# Tuning an antibody against a phage tail tip assembly protein

The starting design is an antibody Fv set against loops and a helical stretch of its target, the NlpC/P60 domain of tail tip assembly protein K from an Escherichia phage. All structures are modeled, and every verdict on binding is a prediction drawn from them, not a measurement.

Target: VSWPEGDLRTIQPRGELPLLERPFVLGHFDCWGLVMSYFRQTHGIELHDYRVDYPWWENSYPDNFYQDCWYECGFREFDGPPQEGDLVIMQVQADKWNHAGILLEGNMLLHHLYGHLSQRVPYGGYWQERTMKIVRYK

Starting design: VH: EVQLVESGAEVKKPGSSVKVSCKASGYTFTDYTMHWVRQAPGQGLEWMGGILLVLRSPYYAQKFQGRVTITADESTSTAYMELSSLRSEDTAVYYCARSEFESDKGLDVWGQGTTVTVSS VL: QSALTQPASVSGSLGQSVTISCTGTSSDDGRLRYVSWYQQHPGKAPNLMIYESNRASGVSNRFSGSKSGNTASLTISGLQAEDEADYYCSSLDKGDRWVFGGGTKLTVL

Numbering is sequential along each chain. Antibody residues are marked heavy or light, and unmarked residues belong to the target.

Heavy CDR2 lies against Trp57, Leu113 and Tyr114, while heavy CDR3 meets the helix bearing Tyr126 and Trp127. Light CDR3 follows the loop from Gln93 to Asp95, and both chains reach Arg130.

## 1. Heavy Lys105Glu

Problem: Heavy Lys105, in CDR3, has no lasting contact with the target. Does reversing its charge matter?

Solution: The mutant scores level with the starting design, which remains the current lead. The glutamate finds no partner either, probably explaining the tie.

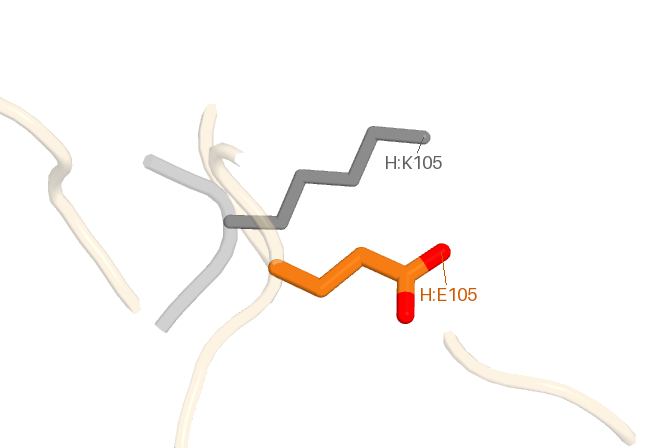
Heavy Lys105Glu, old side chain gray and new orange, with no target residue (otherwise blue) near enough to draw. The close-ups each come from a single predicted structure, whose polar contacts are dashed; the description keeps to bonds found in a majority of the models.

## 2. Heavy Leu55Tyr, light Asp96His

Problem: Heavy Leu55 nestles against Val92, His99 and Leu113. Light Asp96 hydrogen-bonds to the Gln93 backbone and forms a salt bridge with Arg130. Can both positions take rings?

Solution: The pair scores far below the current lead. No reliable bound arrangement emerges, so crowding and lost charge are only guesses, and neither mutation can be singled out.

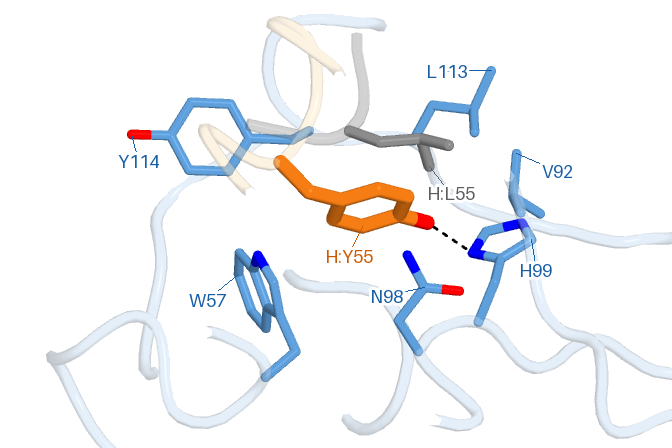
Heavy Leu55Tyr with Trp57, Val92, His99 and Leu113.

## 3. Light Arg97His

Problem: Light Arg97, in CDR3, makes a salt bridge with Asp95. What does histidine change?

Solution: The prediction hardly moves, and arginine stays. Histidine only grazes Asp95, suggesting that this bridge contributes little.

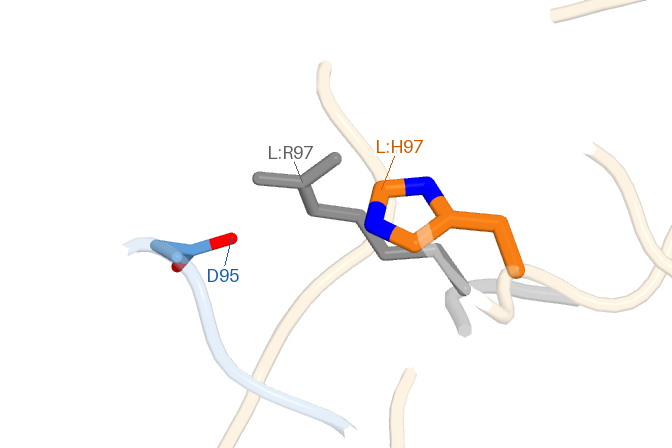
Light Arg97His beside Asp95.

## 4. Heavy Thr33Leu, heavy Phe101Pro

Problem: Heavy Thr33, in CDR1, hydrogen-bonds to Gln93, while heavy Phe101 rests against Leu113, Tyr126 and Trp127. How do leucine and proline fare?

Solution: Together they are computed to be strongly unfavorable, and the antibody cannot be placed with confidence. Losing a hydroxyl, losing an aromatic ring or constraining CDR3 could each be responsible.

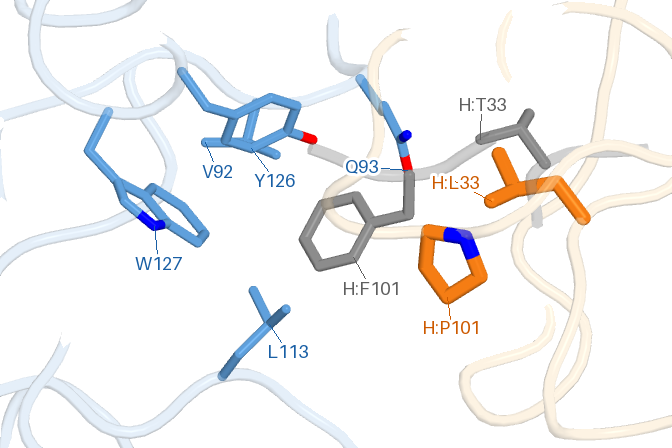
Heavy Thr33Leu and heavy Phe101Pro with Gln93, Leu113, Tyr126 and Trp127.

## 5. Light Asp96Met

Problem: Light Asp96 links the Gln93 backbone and Arg130. Can methionine stand in?

Solution: This mutant scores below the current lead. Methionine touches Arg130 but forms neither the hydrogen bond nor the salt bridge, so nonpolar contact appears a poor substitute.

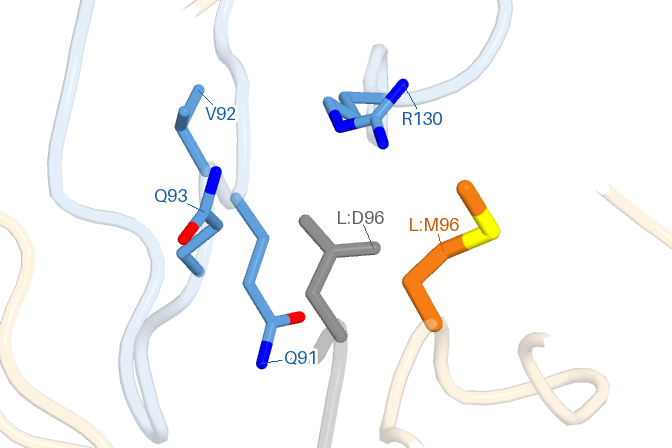
Light Asp96Met near Gln93 and Arg130.

## 6. Heavy Glu102Leu, heavy Lys105Glu

Problem: Heavy Glu102 lies against Tyr126 and Trp127, hydrogen-bonding to the latter, while heavy Lys105 has no regular partner. What follows when both change?

Solution: The pair scores slightly above the current lead and replaces it. Leucine gives up the hydrogen bond but still touches both rings, and heavy Glu105 stays unengaged. Since heavy Lys105Glu alone is neutral, the small gain plausibly comes from matching a nonpolar side chain to an aromatic surface.

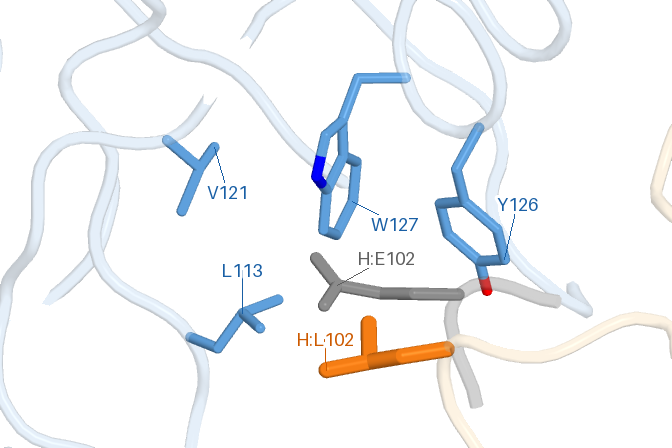
Heavy Glu102Leu with Leu113, Tyr126 and Trp127.

## 7. Heavy Asp31Asn

Problem: Heavy Asp31, in CDR1, makes no persistent contact. Does removing its charge register?

Solution: The mutation is computed to be neutral and is set aside. Asparagine is equally unengaged, which likely explains the result.

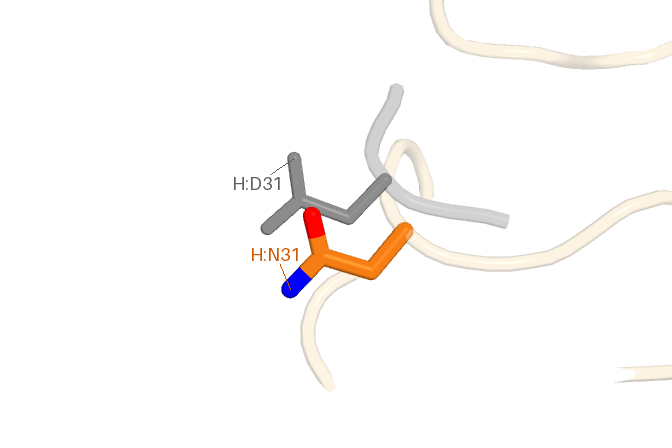
Heavy Asp31Asn, with no target residue close enough to show.

## 8. Heavy Val54Leu

Problem: Heavy Val54, in CDR2, leans on Tyr114. What does a longer side chain do?

Solution: Leucine is computed to be favorable, and this mutant becomes the current lead. It meets the same Tyr114, while hydrogen bonds to Asp95 and Glu129 appear elsewhere. The local contacts alone do not explain the gain.

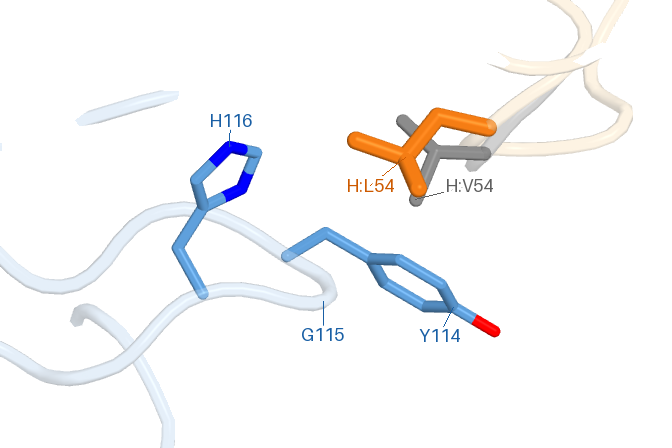
Heavy Val54Leu beside Tyr114, Gly115 and His116.

## 9. Light Gly95Asn

Problem: Light Gly95, in CDR3, only brushes Gln91, Gln93 and Ala94. What comes of adding a side chain?

Solution: The mutant roughly ties with the current lead, so glycine stays. Asparagine hydrogen-bonds to Gln91, perhaps only repaying the cost of shedding water.

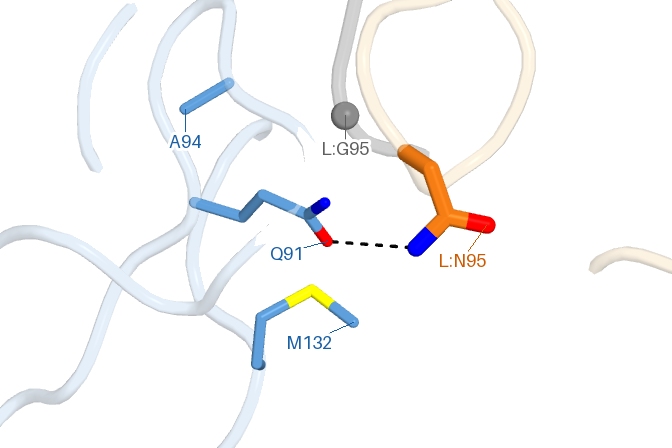
Light Gly95Asn with Gln91, Ala94 and Met132.

## 10. Light Asp96Ser

Problem: Light Asp96 still holds the Gln93 backbone and Arg130. Will a small, polar serine serve?

Solution: The change is computed to be unfavorable. Serine touches Gln93 and hydrogen-bonds to Arg130, but the salt bridge and backbone bond are gone. Taken with methionine, this suggests that the carboxylate itself matters.

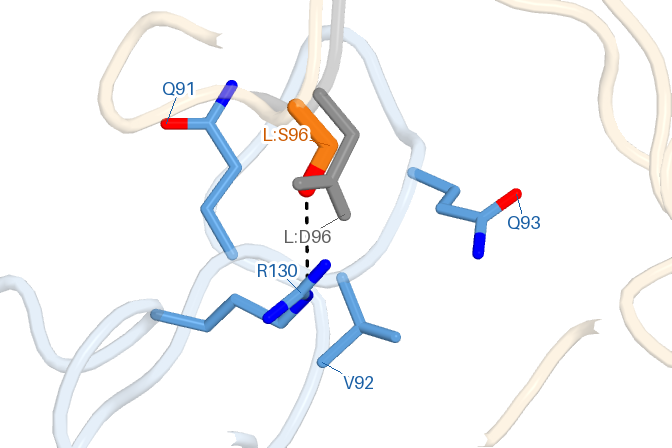
Light Asp96Ser near Gln93 and Arg130.

## 11. Light Tyr34Phe

Problem: Light Tyr34, in CDR1, touches Glu129 and hydrogen-bonds to Arg130. What happens without its hydroxyl?

Solution: Scoring slightly above the current lead, this mutant takes over. The ring stays against Glu129. Elsewhere, heavy Asp104 regains a salt bridge to Arg130, and the heavy Phe101 backbone bonds to Gln93 and Tyr126. Removing the hydroxyl may free Arg130 for a charged partner.

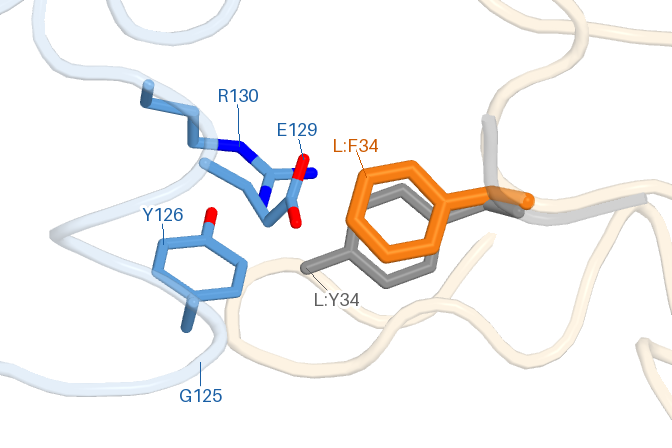
Light Tyr34Phe with Tyr126, Glu129 and Arg130.

## 12. Heavy Leu102Glu, heavy Glu105Arg

Problem: Heavy Leu102 now contacts Leu113, Tyr126 and Trp127, while heavy Glu105 remains unpaired. How do glutamate and arginine compare?

Solution: They score about even with the current lead and are not kept. Glutamate retains only Trp127, and arginine finds no partner. The thinner contacts do not explain the tie, which suggests that any preference for leucine is mild.

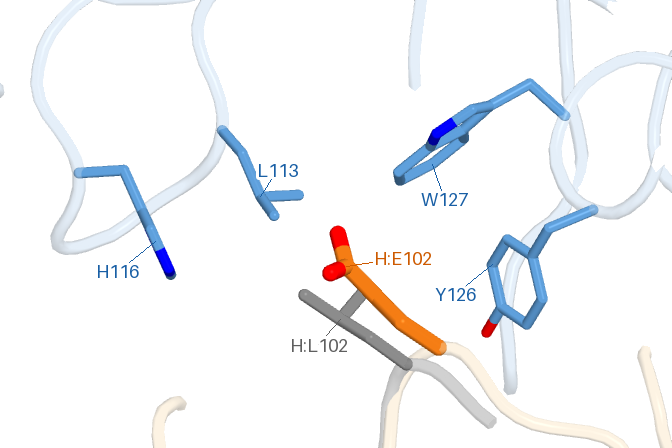
Heavy Leu102Glu with Leu113, Tyr126 and Trp127.

## 13. Heavy Leu54Val

Problem: Heavy Leu54 sits against Tyr114. What does returning to valine do?

Solution: The reversal is computed to be neutral, and leucine stays. Valine also reaches Tyr114, so leucine's earlier advantage may depend on its surroundings or reflect variation between predictions.

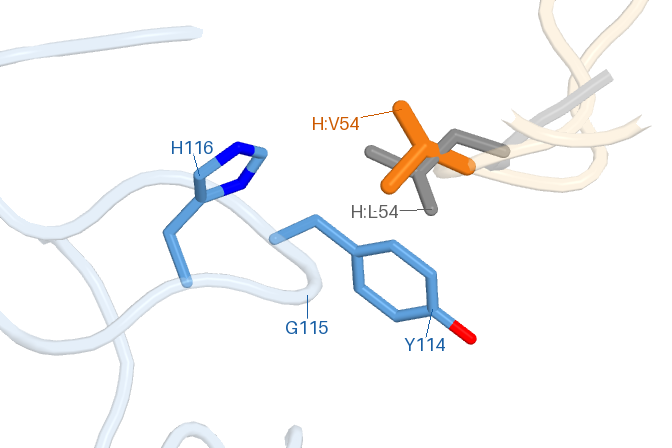
Heavy Leu54Val beside Tyr114, Gly115 and His116.

## 14. Heavy Thr33Asn, heavy Leu102Trp

Problem: Heavy Thr33 hydrogen-bonds to Gln93, and heavy Leu102 covers Leu113, Tyr126 and Trp127. How do larger residues of similar polarity fare?

Solution: This mutant scores far below the current lead. Both new residues keep those partners, but heavy CDR2 loses contacts with Tyr114. Added bulk may shift the antibody, though neither mutation is tested alone.

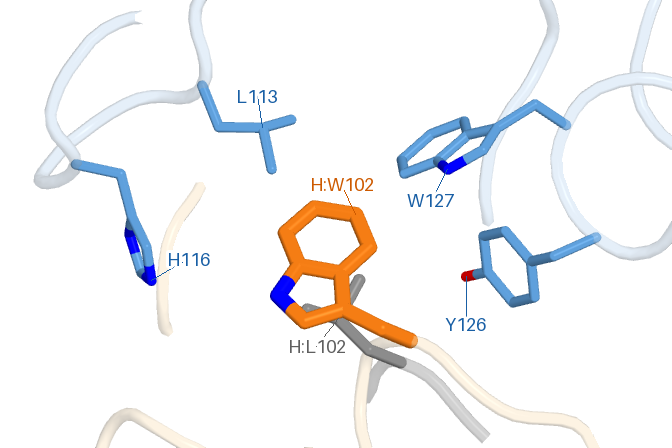
Heavy Leu102Trp with Leu113, His116, Tyr126 and Trp127.

## 15. Heavy Asp104Pro

Problem: Heavy Asp104, in CDR3, pairs with Arg130. What does proline do here?

Solution: It is computed to be unfavorable. Proline makes no lasting contact, and heavy Phe101 loses its backbone bond to Gln93. The salt bridge also disappears in mutants 1, 7 and 8 without penalty, so altered loop shape may matter more than lost charge.

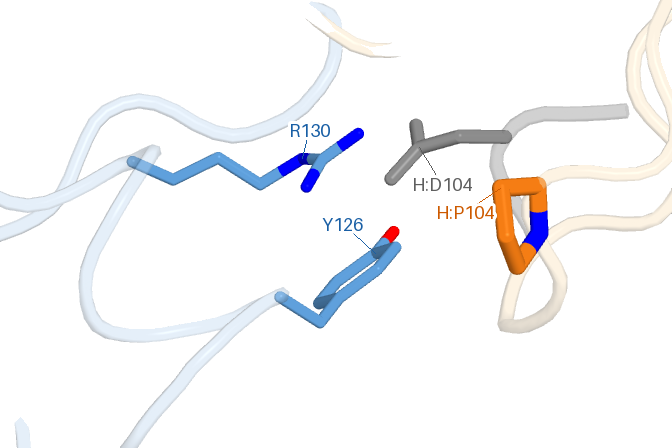
Heavy Asp104Pro near Tyr126 and Arg130.

## What the target wants

The best design is mutant 11, carrying heavy Val54Leu, Glu102Leu and Lys105Glu with light Tyr34Phe. It scores far above the start, and its interface is predicted with moderate confidence.

Final design: VH: EVQLVESGAEVKKPGSSVKVSCKASGYTFTDYTMHWVRQAPGQGLEWMGGILLLLRSPYYAQKFQGRVTITADESTSTAYMELSSLRSEDTAVYYCARSEFLSDEGLDVWGQGTTVTVSS VL: QSALTQPASVSGSLGQSVTISCTGTSSDDGRLRFVSWYQQHPGKAPNLMIYESNRASGVSNRFSGSKSGNTASLTISGLQAEDEADYYCSSLDKGDRWVFGGGTKLTVL

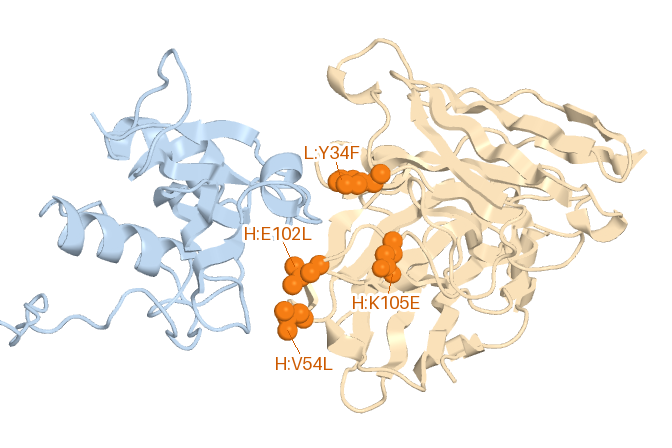
The final complex, target pale blue and antibody pale orange, with side chains that differ from the start as orange spheres.

The predictions favor nonpolar cover for the target's hydrophobic patches. Heavy Phe101 and heavy Leu102 lie across Val92, Leu113, Tyr126 and Trp127, while heavy Leu55 meets Trp57 and Tyr114. Leucine or valine at heavy position 54 also suits Tyr114.

Among polar contacts, the clearest preference is for light Asp96, joining Arg130 and the Gln93 backbone. The models also favor retaining heavy Asp104, lean slightly toward phenylalanine at light position 34, and keep heavy Thr33 against Gln93. Heavy positions 31 and 105 and light positions 95 and 97 tolerate the substitutions tried.

The predictions argue against uncharged replacements for light Asp96 and proline in heavy CDR3. Larger residues at heavy positions 33, 55 and 102 also warrant caution, although that evidence comes only from paired mutations.